Designing a minibinder for a bacterial anaerobic ribonucleoside-triphosphate reductase activating protein

Target: MTAPETVVRYYNFDIVFAEIPGETTLAINIANCPNRCPGCHSPHLQADAGHVLDAAELRALLERYGRSVTCVCFMGGDAAPHRIARLAEVVRQELPVLHVGWYSGRQELPEGFAPQVFDYIKLGGWVESLGPLTSPTTNQRLYRIGPAGAMEDITEQFRHKP

Starting binder: QSKEEFERLLREFAIAMNREIREAFPDNEYYQRMFRHHLRRQIREMRRRFENDPDYTLEDVRENLEQVREIFRSQIRKYRRR

This is the structural model for those sequences.
């Protein structure tokens, strides 16, 4: 394989409760976001900067935080969707008990993309007039991914009060 | 020593963390329930690991509990600002 690949970089990470309902999530904020959403809440993620996120770097994060979270979510990475999927495979191999998520700004998955490595995928870019995932008017959708790759829309879970 | 000490550490942690949650959100039952859900999941996963992973020692448990405490306190600060 001699085709060029986009290097995945991350700017920072945080451990959060809100991004995937019910999960304690290591949210890794991917740099160099190709989506040009008006009013984007994370404009610094549009820069091609940060730390290289290869398998070794991901394993180091998992070693440090993997026992304190229930989910790892890649926030961005639409410039390299197949590389994000390969990183998700690393999570599943290293800590199979963790769920794996991806926050993408794409409207649809890339052609031929097999989503089964993920437990959750969010699709849809930020559109200010339509609001965040918690808004009833949002264009964004959170999906739970089944064993055969079936995508169940669970966006309504952002609107439940436990 | 090992199982008895493990259960003591978890019990003390759960009591202390539940107190912090109630004190942080005395009038917000929604936030209390959300934080308790996350707490119960954490405790369940630590028990599963302790029972099934021979490399998970009491020292690892203590480090894990301290990290979880820091996560919860960080999230409490975020939600108090909302």
């Amino acid at each position: 394989m001699t085709a060029p690949e986009t290097v995945v970089r991350y700017y920072n990470f945080d451990i959060v409760f809100a991004e995937i309902p019910g999960e304690t999530t290591l949210a890794i904020n991917i740099a160099n976001c190709p989506n040009r959403c008006p009013g984007c809440h994370s404009p610094h993620l549009q820069a091609d900067a940060g730390h290289v996120l290869d398998a070794a770097e991901l394993r180091a994060l998992l070693e440090r935080y993997g026992r304190s979270v229930t989910c790892v979510c890649f926030m961005g990475g639409d410039a390299a969707p197949h590389r994000i999927a390969r990183l998700a495979e690393v999570v599943r191999q290293e800590l199979p008990v963790l769920h794996v998520g991806w926050y993408s700004g794409r409207q649809e998955l890339p052609e031929g993309f097999a989503p089964q490595v993920f437990d959750y995928i969010k699709l849809g870019g930020w559109v200010e007039s339509l609001g965040p995932l918690t808004s009833p008017t949002t264009n964004q959708r959170l999906y739970r991914i089944g064993p055969a790759g079936a995508m169940e829309d669970i966006t309504e879970q952002f609107r439940h009060k436990p | 020593q090992s199982k008895e000490e493990f259960e003591r550490l978890l019990r003390e942690f759960a009591i202390a963390m539940n107190r912090e949650i109630r004190e942080a959100f005395p009038d917000n039952e929604y936030y209390q329930r959300m934080f308790r859900h996350h707490l119960r999941r954490q405790i369940r996963e630590m028990r599963r690991r302790f029972e099934n992973d021979p490399d998970y020692t009491l020292e690892d448990v203590r480090e894990n509990l301290e990290q979880v405490r820091e996560i919860f306190r960080s999230q409490i600060r975020k939600y108090r600002r909302r």

All structures and effects on binding here are a prediction model's estimates, not measurements.

1. Binder H38, in helix 2, lies against target F17, G22 and E23 and hydrogen bonds to T24. What does H38->Y do to predicted binding? It impairs it greatly. The tyrosine keeps only F17, and the binder shifts: its Y30 picks up target A18 and P21, but its R41 loses E23 and T70, and its Q42 loses the S68 backbone. The longer ring probably cannot fit where histidine makes its hydrogen bond.

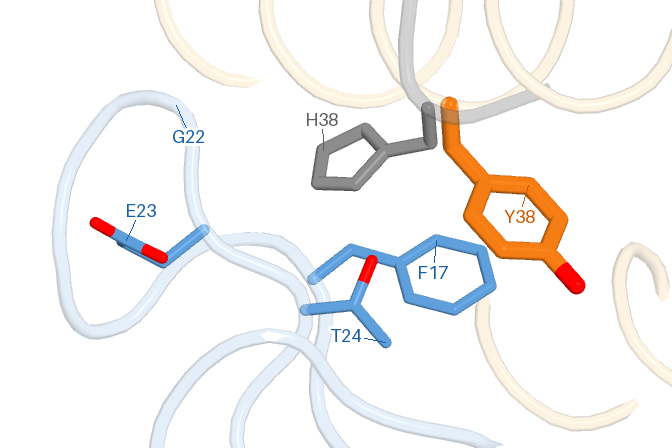
H38->Y beside target F17, G22, E23 and T24, with the old side chain gray, the new one orange and target residues blue. The close-ups each come from a single predicted structure, whose polar contacts are dashed; the discussion ignores those that don't recur across predictions.

2. Binder R49, in helix 2, rests against target R67. Suppose someone swaps in R49->E: is that an upgrade? No, it is a large predicted downgrade, and the model no longer places the binder with confidence. Opposite charges look attractive, but this position may depend more on a side chain large enough to lie along R67.

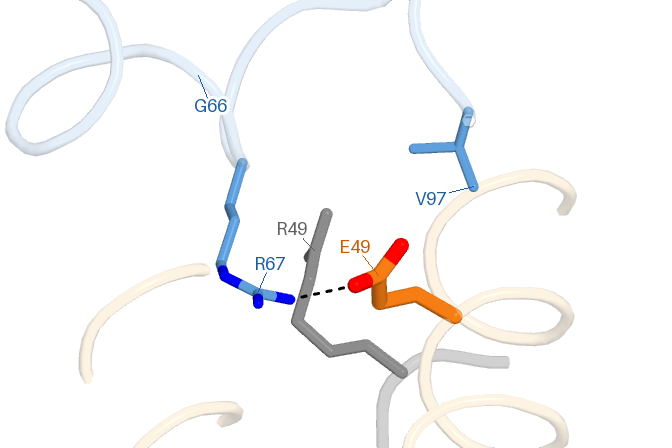
R49->E with target G66, R67 and V97.

3. Binder R41, in helix 2, forms a salt bridge with target E23, hydrogen bonds to the G22 backbone and touches T70. Binder E63, in helix 3, has no lasting contact. Are R41->K and E63->R together likely to strengthen binding? No, they probably weaken it severely, and no reliable pose emerges. Lysine keeps the charge but lacks arginine's broad hydrogen-bonding head, a plausible cause, although the charge reversal at 63 could also contribute.

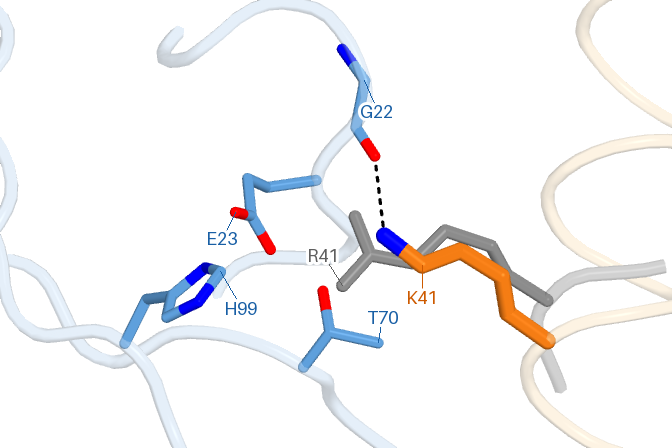
R41->K with target G22, E23, T70 and H99.

4. Binder Y56, in the loop between helices 2 and 3, leans on target R67. Will the target be bound less tightly after Y56->L? Yes, less tightly, the model predicts. Leucine makes no steady contact, binder D60 loses its salt bridge to R67, and binder Q75 leaves target V16. In this design, the ring may help hold R67 in position.

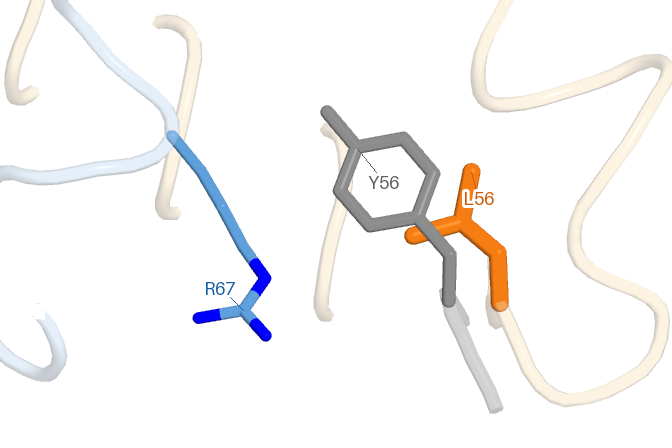
Y56->L with target R67.

5. Binder F35, in helix 2, touches target F17, and binder V68, in helix 3, touches target S68. Is the variant with F35->W and V68->Y a stronger binder than the incumbent, still the starting design? No, it is predicted to be much weaker, with no dependable placement on the target. Both mutations add bulk where the surfaces already meet, so crowding is plausible, but either could be responsible.

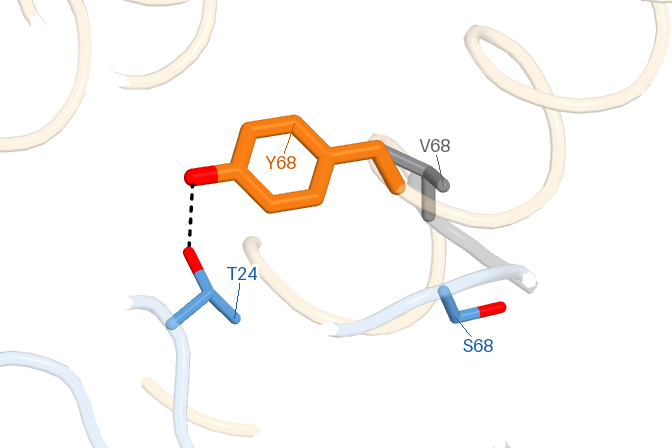
V68->Y with target T24 and S68.

6. In binder helix 2, Y30 lies against the target's last residues, K161 and P162, and R48 touches target V97. What do Y30->A and R48->Y do to binding? They are predicted to impair it. Y48 still reaches V97, but A30 has no steady contact, and binder K78 loses its salt bridge to target D14. Removing the ring from the target's tail is a likely cost, though neither mutation is tried alone.

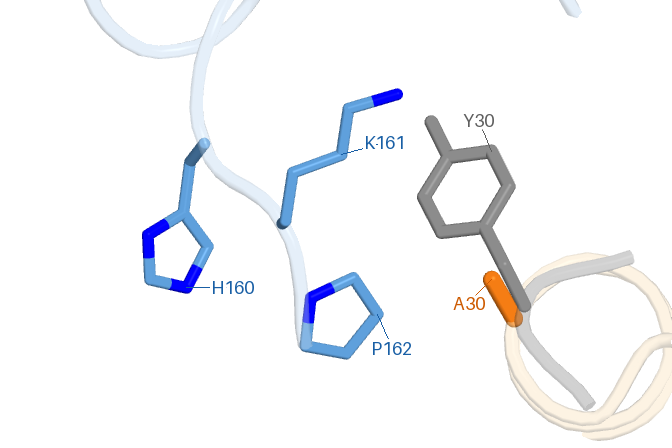
Y30->A with target H160, K161 and P162.

7. Binder Y30 covers target K161 and P162, while F72, in binder helix 3, meets target F17. Would Y30->Q with F72->Y be an upgrade? No, the model expects a steep downgrade. Q30 retains only K161, and Y72 stays on F17. Binder R49 gains a hydrogen bond to the G66 backbone, but binder H37 loses its bond to G22, R48 leaves V97, and D60 parts from R67. A missing ring at 30 or an awkward hydroxyl at 72 could unsettle the interface.

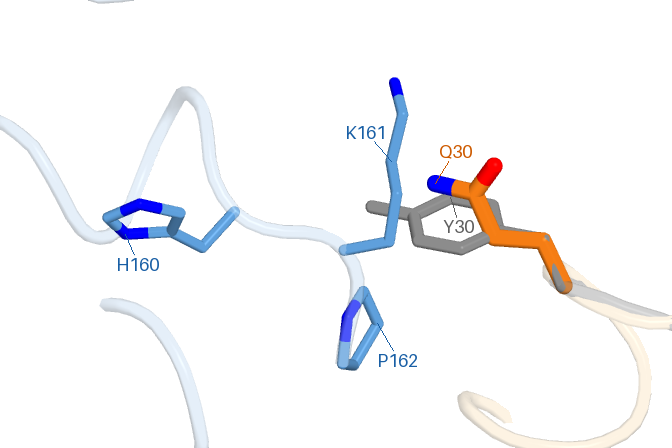
Y30->Q with target H160, K161 and P162.

8. In binder helix 3, D60 pairs with target R67, and Q75 hydrogen bonds to the backbone of target I15 and F17 while touching V16 and F17. Are D60->Y and Q75->Y likely to strengthen binding? No, they probably weaken it sharply, leaving the pose uncertain. Tyrosine can reproduce neither aspartate's charge nor the way glutamine's amide both donates and accepts hydrogen bonds along a strand edge. Either loss might explain the result.

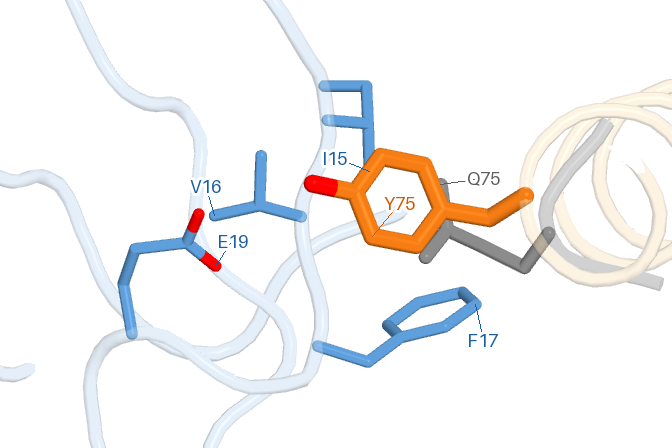
Q75->Y with target I15, V16, F17 and E19.

9. Binder E45, in helix 2, makes no steady contact, and binder V68 touches target S68. Will the target be held less tightly after E45->L and V68->I? No, more tightly according to the prediction, and this variant becomes the incumbent. L45 settles against target T70 and V97, and I68 stays on S68. The gain comes despite losing the binder H37 bond to G22 and the binder K78 bridge to D14. New nonpolar packing at 45 is an appealing explanation, but isoleucine may share the credit.

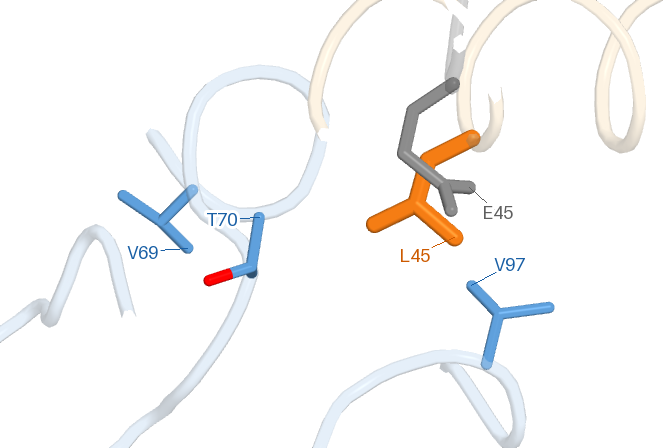
E45->L with target V69, T70 and V97.

10. Binder A16, in helix 1, does not engage the target. Is the A16->L variant a stronger binder than the incumbent? No, they are predicted to be about equivalent, and the incumbent stays. Leucine finds no contact either, presumably because the target is out of reach.

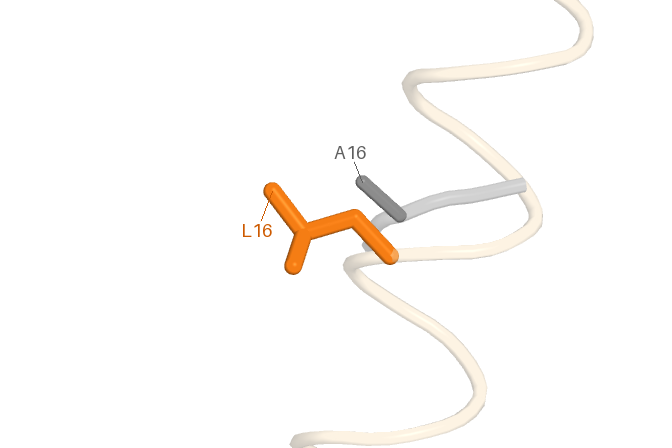
A16->L, with no target residue near enough to draw.

11. Binder F35 and F72 meet target F17 from helices 2 and 3. What do F35->L and F72->W do to predicted binding? They impair it greatly. Both new residues still touch F17, binder Y79 joins them, and binder R41 gains a hydrogen bond to target H99, while binder I71 slips off target S68. These contacts do not explain so large a drop. The fit around F17 may be sensitive to shape.

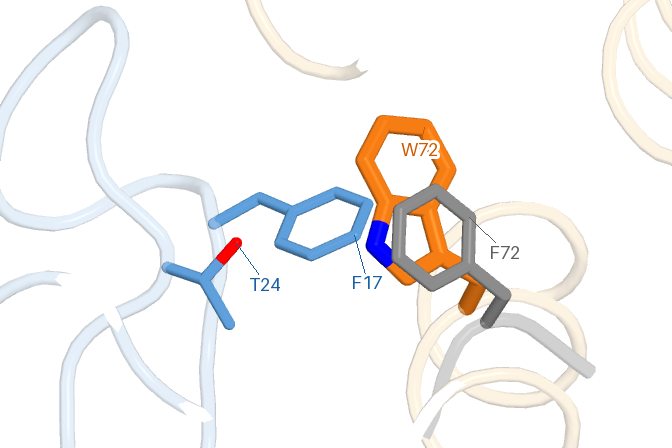
F72->W with target F17 and T24.

12. Binder A16 lies away from the interface. Suppose someone swaps in A16->E: is that an upgrade? No, it is more of a wash in the prediction, and alanine stays. The glutamate has no steady target contact. Elsewhere, binder R41 bonds to target H99, binder L45 leaves V97, and binder R49 sits near the like charge of R67. Position 16 seems to matter little.

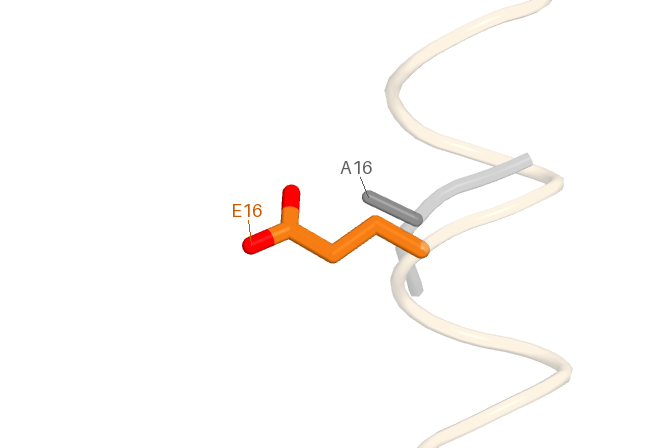
A16->E, with no target residue close enough to show.

13. Binder N64, in helix 3, touches target R67 and hydrogen bonds to its backbone and to target S68. Is N64->D likely to strengthen binding? Yes, likely, and the mutation joins the incumbent. Aspartate gives up those hydrogen bonds but stays against R67 and forms a salt bridge with it. Since the size hardly changes, charge complementarity is the probable benefit.

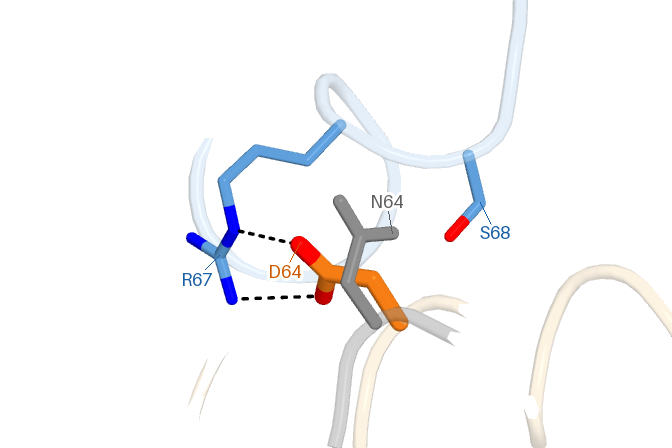
N64->D with target R67 and S68.

14. Binder R49 now lies along target R67 and hydrogen bonds to its backbone. Will the target be bound less tightly after R49->Y? No, the model expects tighter binding, and this variant takes over as incumbent. Y49 keeps R67 and also reaches target L95 and V97. Binder Y31 gains target P162, binder Q42 moves its backbone hydrogen bond from S68 to R67, and binder D64 stops packing against R67. The ring probably covers nonpolar surface while removing a positive charge beside R67. Glutamate also removed that charge, but offered no such cover.

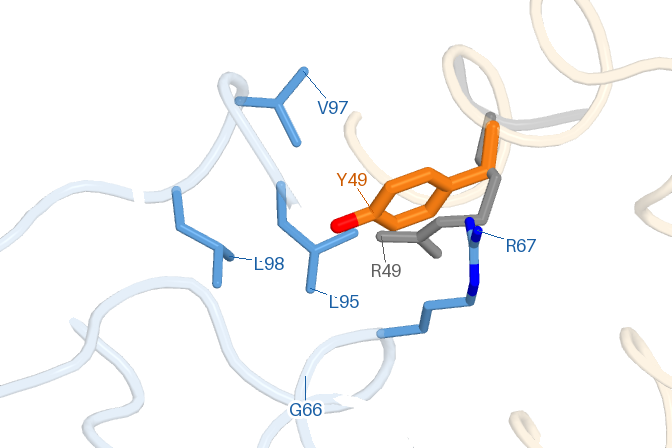
R49->Y with target G66, R67, L95, V97 and L98.

15. Binder L45 sits on target T70 and V97. Is the L45->F variant a stronger binder than the incumbent? No, it is computed to be roughly equivalent, so leucine remains. Phenylalanine keeps these contacts and adds target L98, while binder Y31 loses P162. The site appears to have room for a ring, but leucine may already supply the useful packing.

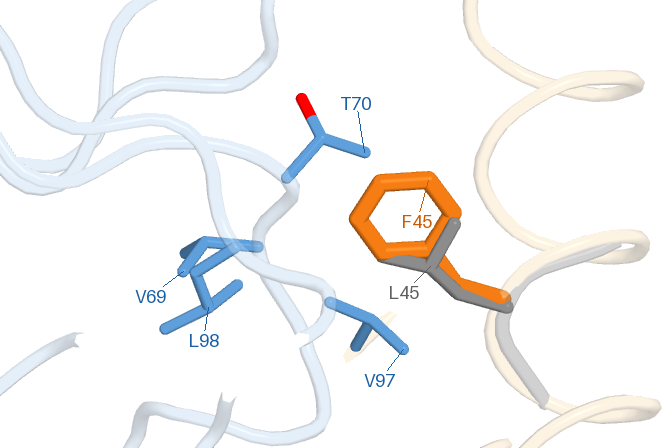
L45->F with target V69, T70, V97 and L98.

16. Binder Y56 touches target R67, and binder Q75 lies on target V16 and F17, bonding to the I15 and F17 backbone. What do Y56->V and Q75->E do to binding? They leave it essentially unchanged in the prediction, and neither is kept. V56 loses contact, and E75 keeps its packing and the F17 bond but, lacking a donor, drops I15. Binder D64 packs against R67 again, while binder Y30 leaves H160 and binder Y79 leaves F17. Losing the ring at 56 was costly earlier, so Y49 and D64 may now hold R67 well enough, or the paired mutations may offset each other.

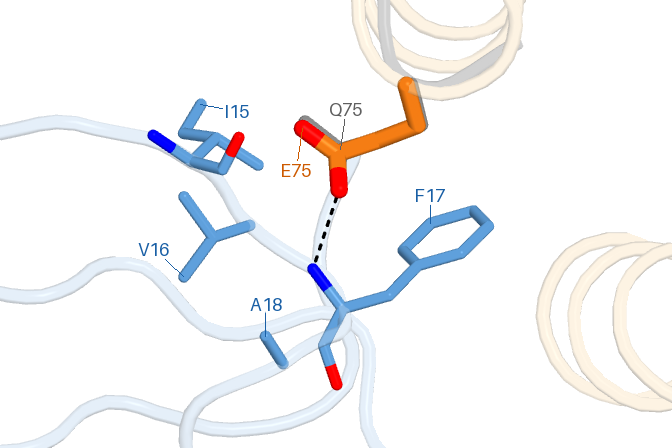
Q75->E with target I15, V16, F17 and A18.

The best design overall is variant 14, carrying E45->L, R49->Y, N64->D and V68->I. Its interface is modelled with confidence, and it is predicted to bind far better than the start.

Final binder: QSKEEFERLLREFAIAMNREIREAFPDNEYYQRMFRHHLRRQIRLMRRYFENDPDYTLEDVREDLEQIREIFRSQIRKYRRR

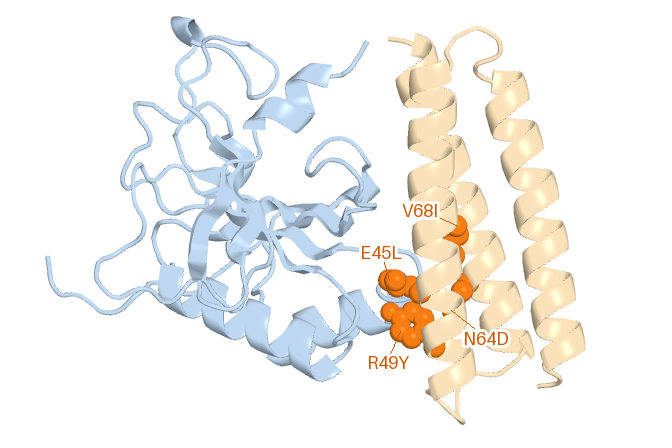
The final complex, with the target pale blue, the binder pale orange and side chains that differ from the start as orange spheres.

Against this target, the predictions favor an interface carried mainly by binder helices 2 and 3. Around target F17, they favor phenylalanine at binder 35 and 72, with glutamine at 75 along the neighboring backbone, where glutamate may be tolerated. At target G22 to T24, they favor binder H38 and R41, and at the target's tail, a tyrosine at binder 30. Support for most of these comes from paired mutations, with H38 the one tried alone.

The predicted gains lie around target R67, S68, T70, L95 and V97. This region favors leucine or phenylalanine at binder 45, tyrosine at 49 and aspartate at 64, and it accommodates isoleucine at 68. An acid near R67 is a recurring feature, although in the final model binder D53 supplies the salt bridge and D64 has no steady contact.

The predictions argue against tyrosine at 38 and glutamate at 49, and advise caution in enlarging 35, 72 or 75, putting a ring at 68, or removing the ring at 56 before R67 has other support. Changing binder 16, away from the target, is expected to achieve little.